Side-chain replacements in a minibinder against a Cognatishimia lysozyme inhibitor

The target was the membrane-bound lysozyme inhibitor of c-type lysozyme from Cognatishimia.

Target sequence: MRTSSYVTFGLCAALALTAMSGCSRLKKDDGLRFDGERMRISAKRIDKDDRTFFTVTAGPVSRSLEGAKGAAHYGGTEYCIENFGTSTIKWDVDPLSEEAATQVNRDSLILKGQCRP

Starting binder, 92 residues: SFEERLIIIFIAHVVVTYELTKYFEKRNKRELPKIKRILDEEAERIDRPNPSEEKKERVKETLKLLYDHLKNKLEIEALTYIEIAQILIILA

The two are predicted to dock like this:
């Protein structure tokens, strides 16, 4: 019975897999709401050559336009902090302005900005 | 020699795990205050009056939740790197 090495390796592998699975699920369960509504938020780069340019999509706007504005601000701020360590953003249209309402397409608020580290 | 290799692998596992744990603890203690300061500054910027007071409070609460989210990500990242290093040592 050669249990010491195999048991050690098996336990380490099992622990690693369990930790990775558990960690990836915490973000969704925060109960995060914008103006009382859950929102889909996606932030991604626009320009392959300059990652400071991003677009954020937040929705559905039909649940709450003000919630979608807050969600877009959250998503853009998260993107810039995670990628560049700054919350200073030059927005094409400020997500917290009344003009942001003109940036709705297909029930989603779509805004663009540049992280300014 | 087989037993010697197992001992060496065990010692490497312990040393690497210990060193990585201390490195990431120090990194997180350094980075979390920076993130908090950044989000506090953003909350202050959002405190401008063109939206209602109710709306400003909702945005400030949302930025608090963003801090908690980013803190959790840093902690998970540390655990993930440590777990990957442990697996690589075992596979070697």
């Amino acid at each position: 019975m050669r249990t010491s090495s195999y048991v050690t390796f098996g336990l380490c592998a099992a622990l690693a897999l369990t930790a990775m699975s558990g960690c990836s699920r915490l973000k969704k369960d925060d109960g995060l709401r914008f103006d009382g509504e859950r929102m889909r938020i996606s932030a991604k780069r626009i320009d392959k050559d300059d990652r400071t340019f991003f677009t954020v999509t937040a929705g559905p706007v039909s649940r709450s336009l003000e919630g979608a504005k807050g969600a877009a601000h959250y998503g853009g701020t998260e993107y810039c902090i995670e990628n560049f360590g700054t919350s200073t953003i030059k927005w094409d249209v400020d997500p917290l302005s009344e003009e942001a309402a003109t940036q709705v397409n297909r029930d989603s608020l779509i805004l663009k900005g540049q992280c300014r580290p | 020699s087989f037993e010697e290799r197992l001992i060496i692998i065990f010692i490497a596992h312990v040393v690497v795990t210990y060193e990585l744990t201390k490195y990431f603890e120090k990194r997180n203690k350094r980075e979390l205050p920076k993130i908090k300061r950044i989000l506090d500054e953003e909350a202050e910027r959002i405190d401008r009056p063109n939206p209602s007071e109710e709306k400003k409070e909702r945005v400030k609460e949302t930025l608090k939740l963003l801090y908690d989210h980013l803190k959790n990500k840093l902690e998970i990242e540390a655990l993930t790197y440590i777990e990957i290093a442990q697996i690589l040592i075992i596979l070697a």

All structures and binding outcomes described here came from computation, and none was measured in an experiment.

1. The first replacement was Thr62Asp, in the binder's second helix, where threonine lay against the target's Phe34 and Tyr74. Computed binding stayed about level, and the starting design remained the running best. Aspartate kept the Phe34 contact but lost Tyr74, which suggested that touching the tyrosine from this position mattered little.

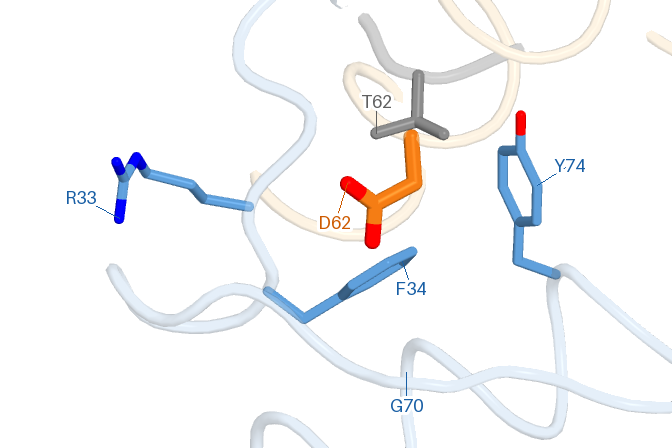
Thr62Asp near target Phe34 and Tyr74, with the old side chain in gray, the new one in orange and target residues in blue. Here and below, any dashes link polar atoms that lie close in one sampled model; the text goes by what most predictions agree on, which may be fewer bonds.

2. Glu83Phe put an aromatic ring farther along the second helix, where glutamate had only grazed the target's Ala19. The modelled interaction was essentially unchanged, and the replacement was not kept. The binder shifted, and its Glu75 formed a salt bridge with target Arg25. The ring merely brushed target Leu15 and Ala19, probably burying too little surface to help.

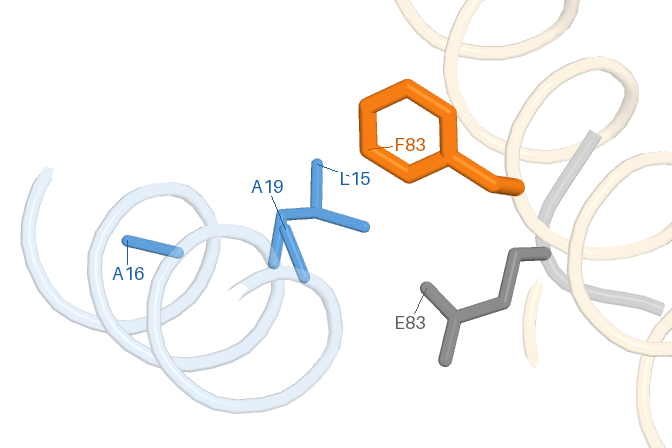
Glu83Phe beside the target's Leu15, Ala16 and Ala19.

3. Leu63His exchanged a second-helix leucine, in marginal contact with the target's His73, for a more polar ring. Computed binding went down, so leucine stayed. The variant could not be placed reliably on the target, and the faint original contact did not explain the loss.

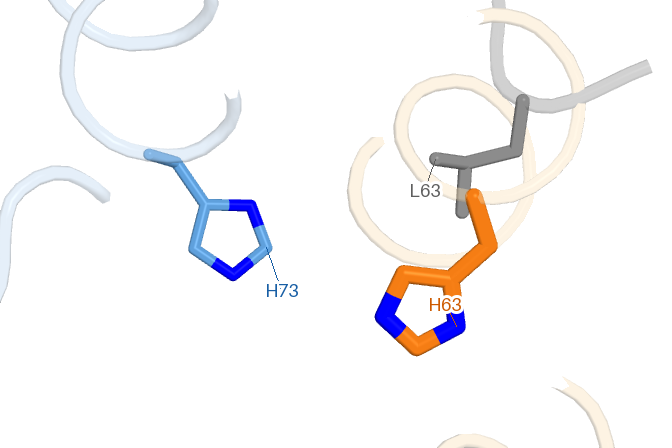
Leu63His shown with the target's His73.

4. Asn72Ser shortened a polar side chain in the second helix that had no consistent contact with the target. The replacement was predicted to destabilize the complex and was dropped. No dependable binding arrangement emerged, so the contacts offered no explanation.

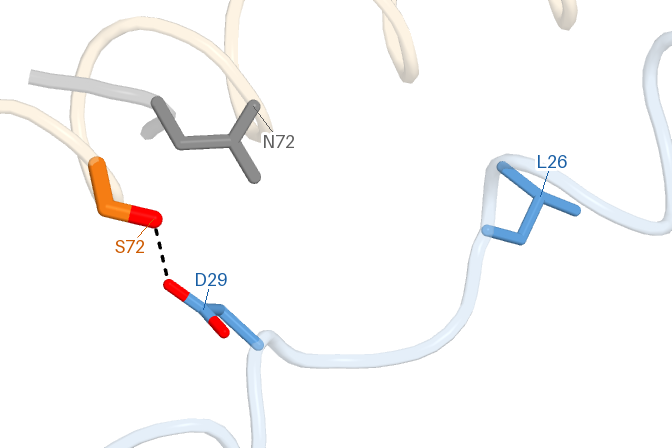
Asn72Ser with the target's Leu26 and Asp29.

5. Leu63Gly/Leu65Ile altered two second-helix leucines: Leu63 skimmed the target's His73, while Leu65 rested on its Leu32. The modelled interaction got weaker, and neither replacement was retained. The binder's position became uncertain. Glycine and the beta-branched isoleucine both favor helices less than leucine does, so a less stable helix was one possible cause, although their effects could not be separated.

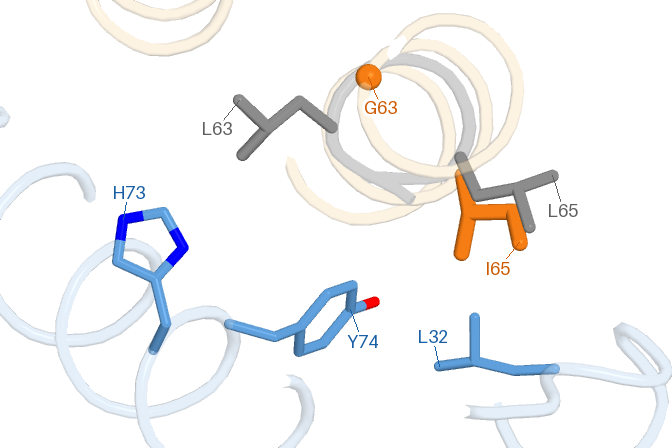
Leu63Gly/Leu65Ile overlaid on the earlier pose, with target Leu32, His73 and Tyr74.

6. Lys55Tyr swapped a flexible, positive side chain for an aromatic one early in the second helix, where lysine had just reached the target's Leu96. Computed binding fell, and the running best was unchanged. Tyrosine's contacts could not be assigned with confidence, and lysine's light touch on the target gave no clear reason for the decline.

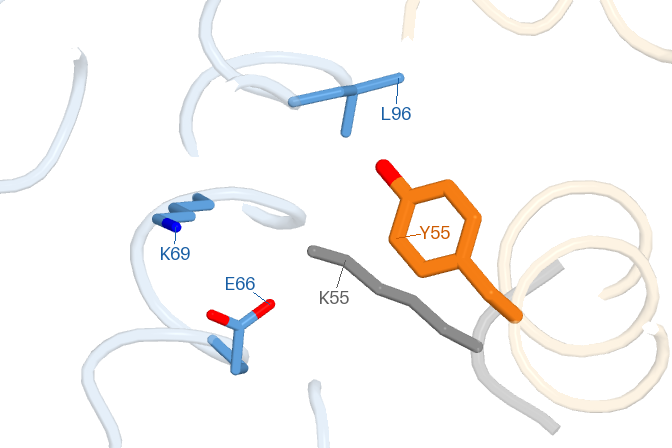
Lys55Tyr superimposed on the earlier pose, near target Glu66, Lys69 and Leu96.

7. Leu66Ile moved the branch point of a second-helix side chain that nestled against the target's Tyr74, Thr77 and Glu78. This was predicted to destabilize the complex, and leucine was kept. The variant had no trustworthy placement. Because the two residues are alike in size and hydrophobicity, the result pointed to shape: branching next to the backbone may have suited this patch, or the helix itself, less well.

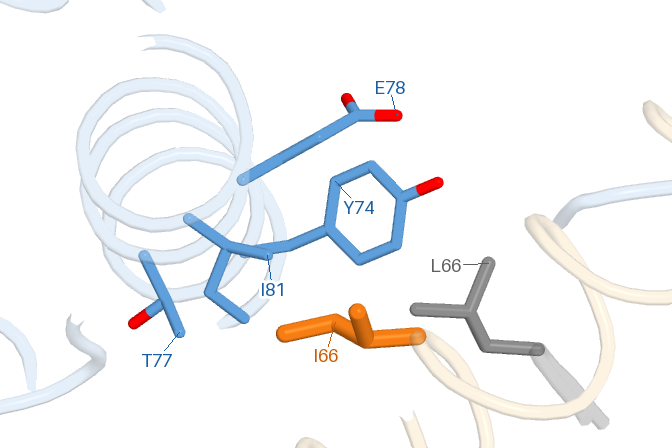
Leu66Ile among the target's Tyr74, Thr77, Glu78 and Ile81.

8. Lys55Glu/Ile90Val changed both ends of the second helix, reversing the charge of the lysine that grazed target Leu96 and trimming an isoleucine with no persistent target contact. The modelled interaction weakened, and the pair was set aside. The bound geometry was unresolved. Losing Lys55 had now accompanied a decline twice, hinting that lysine was useful there, but the valine could also have contributed.

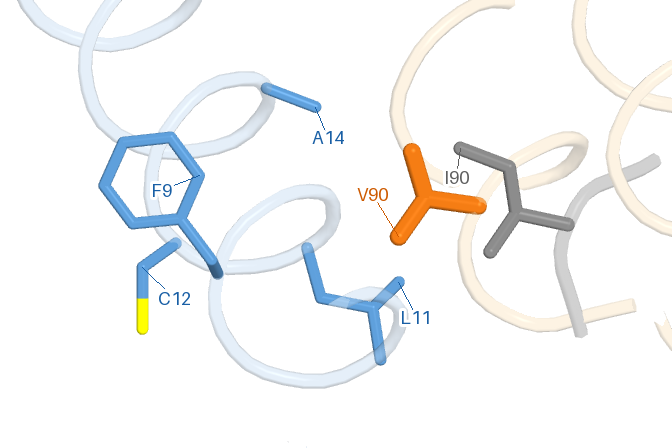
Ile90Val with the target's Phe9, Leu11, Cys12 and Ala14.

9. Thr62Asn/Leu65Asn placed two amides about a turn apart on the second helix. Threonine had contacted the target's Phe34 and Tyr74, and leucine its Leu32. Computed binding went up, and this variant became the running best. Asn62 still leaned on Phe34, though no longer on Tyr74, and Asn65 still met Leu32. No new contact accounted for the gain, and neither replacement could be credited alone. Small polar groups may have suited this target loop if it remained partly exposed to water.

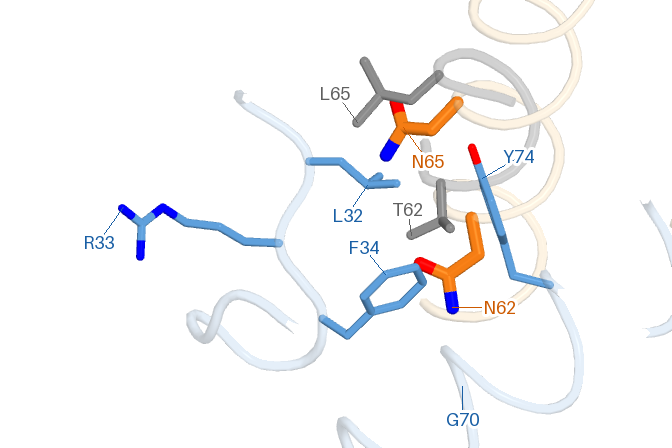
Thr62Asn/Leu65Asn beside the target's Leu32, Arg33, Phe34 and Tyr74.

10. With both asparagines carried forward, Leu66His replaced the leucine seated against target Tyr74, Thr77 and Glu78. The modelled interaction got weaker, so Leu66 remained. The binder adopted a different pose, in which histidine contacted target Leu32, Phe34 and Tyr74 and hydrogen-bonded to the backbone of Arg33. Together with round 7, this suggested that leucine's fit against the target helix was hard to replace, even with a new hydrogen bond on offer.

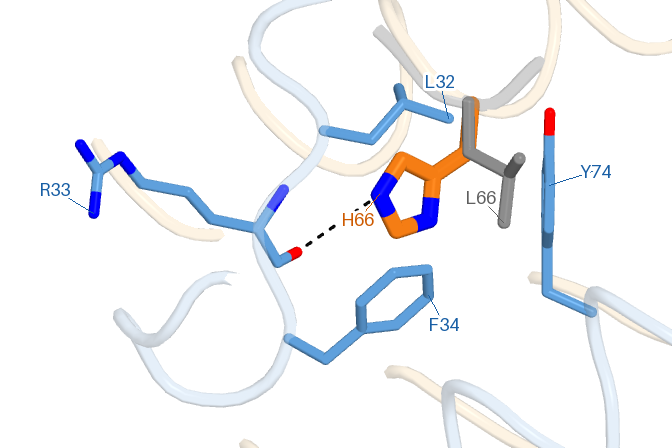
Leu66His with target Leu32, Arg33, Phe34 and Tyr74, the old binder overlaid on the new pose.

11. Glu42Ala cut a first-helix glutamate back to a methyl group. The glutamate had hydrogen-bonded to the target's His73 and lain against both His73 and Ser87. Computed binding dropped sharply, and the replacement was discarded. No well-defined complex was predicted. Alanine has neither the reach nor the hydrogen-bond acceptors of glutamate's side chain, so the binder had probably lost an anchor.

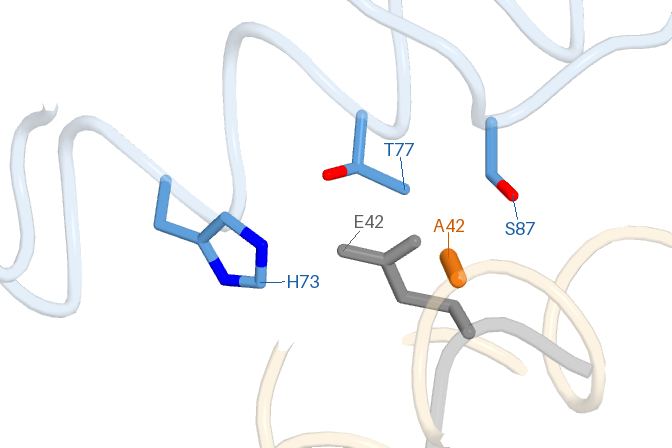
Glu42Ala placed on the earlier pose, with target His73, Thr77 and Ser87.

12. Ile35Thr/Ile38Leu changed two first-helix isoleucines. Ile35 had no regular partner on the target, whereas Ile38 touched its Ile81, Gly85 and Ser87. Predicted stability was about the same, and the pair was not adopted. Leu38 contacted target Ile81, Gly85 and Thr86 and made a backbone hydrogen bond to Ser87. Binder Arg45 gained hydrogen bonds to target Thr88 and the Ser87 backbone, and binder Leu63 settled against His73, while binder Glu42 lost its packing with Ser87. These rearrangements may have roughly cancelled.

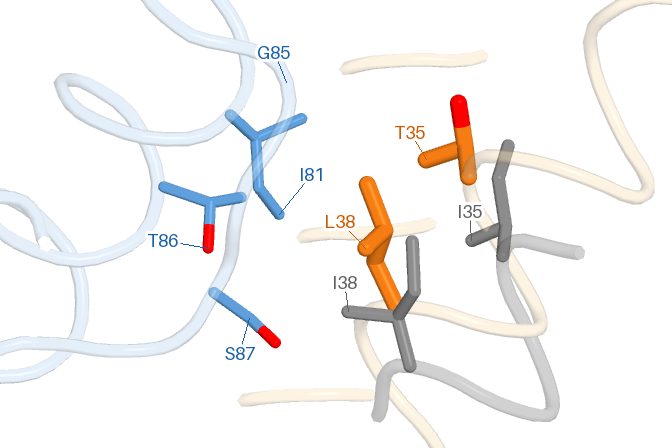
Ile35Thr/Ile38Leu with the target's Ile81, Gly85, Thr86 and Ser87.

13. Pro51Leu replaced a proline in the loop between the binder's helices, where it had made no lasting target contact. The replacement was predicted to stabilize the complex and joined the running best. Leucine made no lasting contact either, but binder Arg45 gained a hydrogen bond to target Thr88. The benefit was therefore probably indirect: proline restricts the backbone, and removing it may have let the neighboring helix sit more favorably.

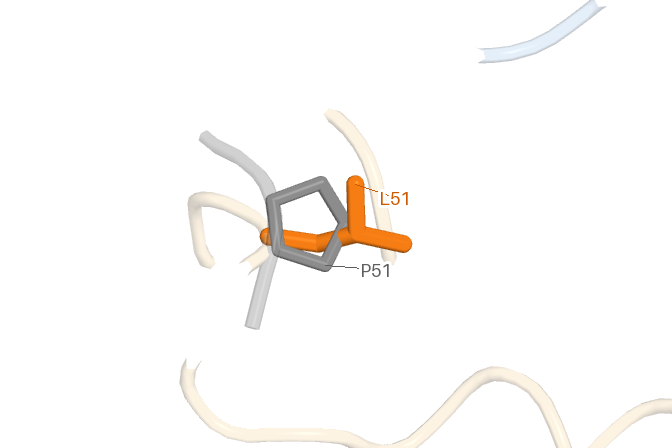
Pro51Leu, with no target residue near enough to be drawn.

14. On the design now carrying Leu51, Phe2Trp enlarged an aromatic residue at the start of the first helix that had not consistently reached the target. Computed binding hardly moved, and phenylalanine stayed. Tryptophan did contact the target's Thr3, but this meeting of two chain ends apparently added little.

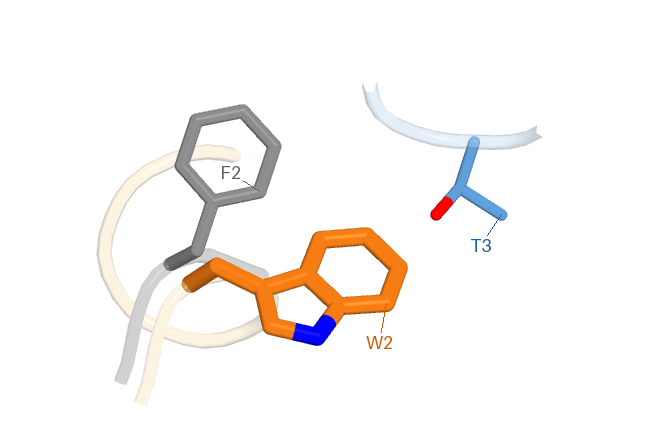
Phe2Trp and target Thr3, with the old binder superimposed on the new pose.

15. Phe10Asp/Gln86Ile introduced a charge in the first helix and a hydrophobic side chain in the second, at positions without stable target contacts. The modelled interaction held about steady, and neither replacement was carried forward. The new residues did not engage the target either. A salt bridge between binder Glu83 and target Arg25 disappeared, which suggested, as in round 2, that this glutamate was dispensable.

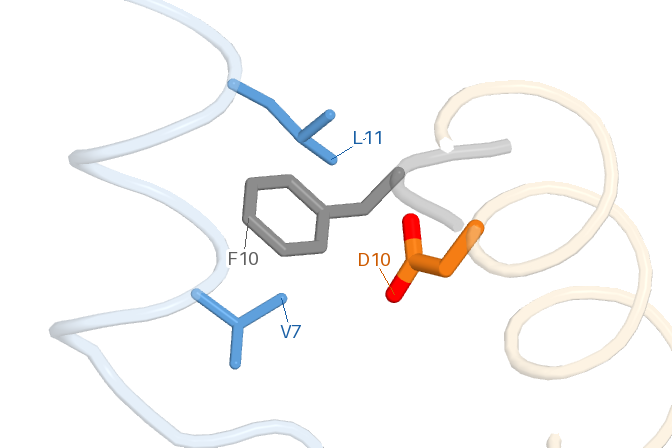
Phe10Asp with the target's Val7 and Leu11.

16. Glu42Leu put a hydrophobic side chain in place of the first-helix glutamate, which in the running best touched and hydrogen-bonded to both target His73 and Ser87. Computed binding went down, and glutamate was retained. The binder sat differently, with leucine against target Gly70, His73 and Leu96. As with alanine, the likely cost was the lost hydrogen bonding, which nonpolar packing did not appear to repay.

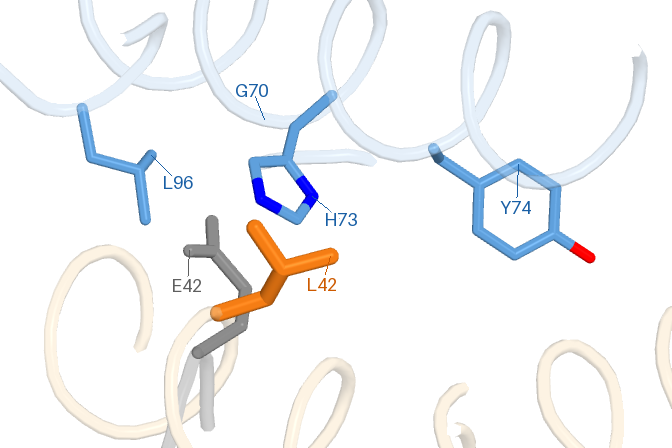
Glu42Leu with target Gly70, His73, Tyr74 and Leu96, the old binder aligned to the new pose.

17. Pro49Lys put a long, positive side chain into the binder's connecting loop, replacing a proline with no sustained target contact. The modelled interaction got stronger, making this the running best. Lys49 formed a salt bridge with target Asp94 and lay against Leu96, a pairing suited to lysine's charged tip and hydrocarbon stem. Binder Ile38 gained a backbone hydrogen bond to target Ser87, and binder Lys55 gained a salt bridge with target Glu66, though it also approached the like-charged Lys69. Both the new charge pairs and a freer loop may have helped.

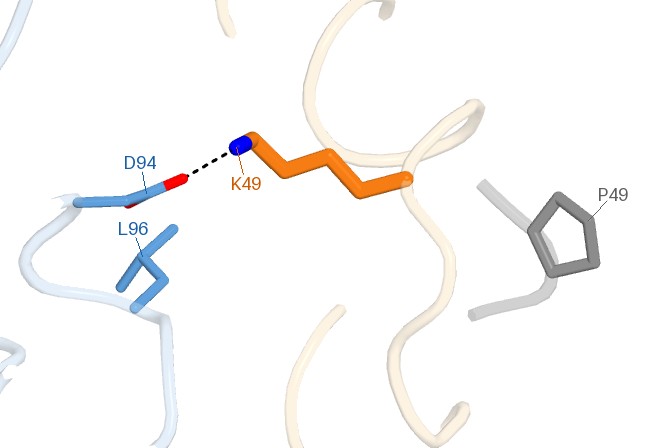
Pro49Lys with target Asp94 and Leu96, the old binder overlaid on the new pose.

The best design overall carried Pro49Lys/Pro51Leu/Thr62Asn/Leu65Asn, and its computed binding was far stronger than that of the starting design.

Final binder: SFEERLIIIFIAHVVVTYELTKYFEKRNKRELPKIKRILDEEAERIDRKNLSEEKKERVKENLKNLYDHLKNKLEIEALTYIEIAQILIILA

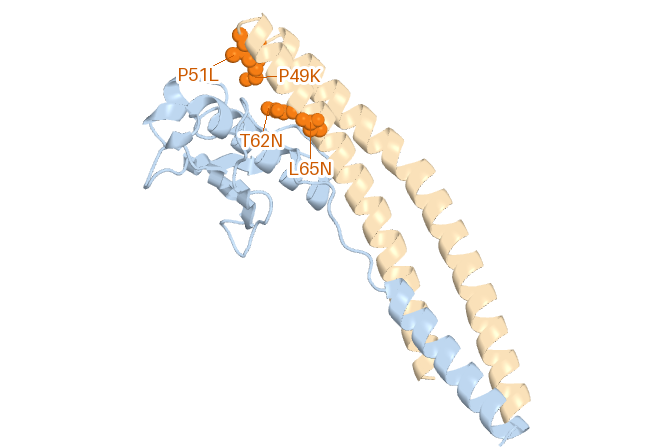
The whole final complex, with the target in pale blue, the binder in pale orange and side chains that differ from the start as orange spheres.

The predictions favored a binder that covered the target helix running through His73 to Glu82 with both polar and hydrophobic side chains. The clearest preferences were for glutamate at binder position 42, hydrogen-bonded to target His73, and leucine at 66, fitted against target Tyr74, Thr77 and Glu78. Around them, binder Ile38, Leu39 and Leu70 covered target Ile81, binder His69 hydrogen-bonded to target Asp29 and Glu78, and binder Lys73 formed salt bridges with target Glu78 and Glu82. Of these surrounding positions only 38 was varied, tolerating leucine within a pair, so the others' importance rested on modelled contacts alone.

At the edges, the predictions favored lysine at binder position 49 facing target Asp94, lysine retained at 55 near target Glu66, and leucine over proline at 51. They also favored asparagines at 62 and 65, taken together, beside target Phe34 and Leu32. They argued against nonpolar replacements at 42, isoleucine or histidine at 66, and the replacements tried for binder Lys55, Leu63 and Asn72, even though those residues had scarcely touched the target when changed. Extra aromatic bulk at binder positions 2 and 83 brought no predicted benefit.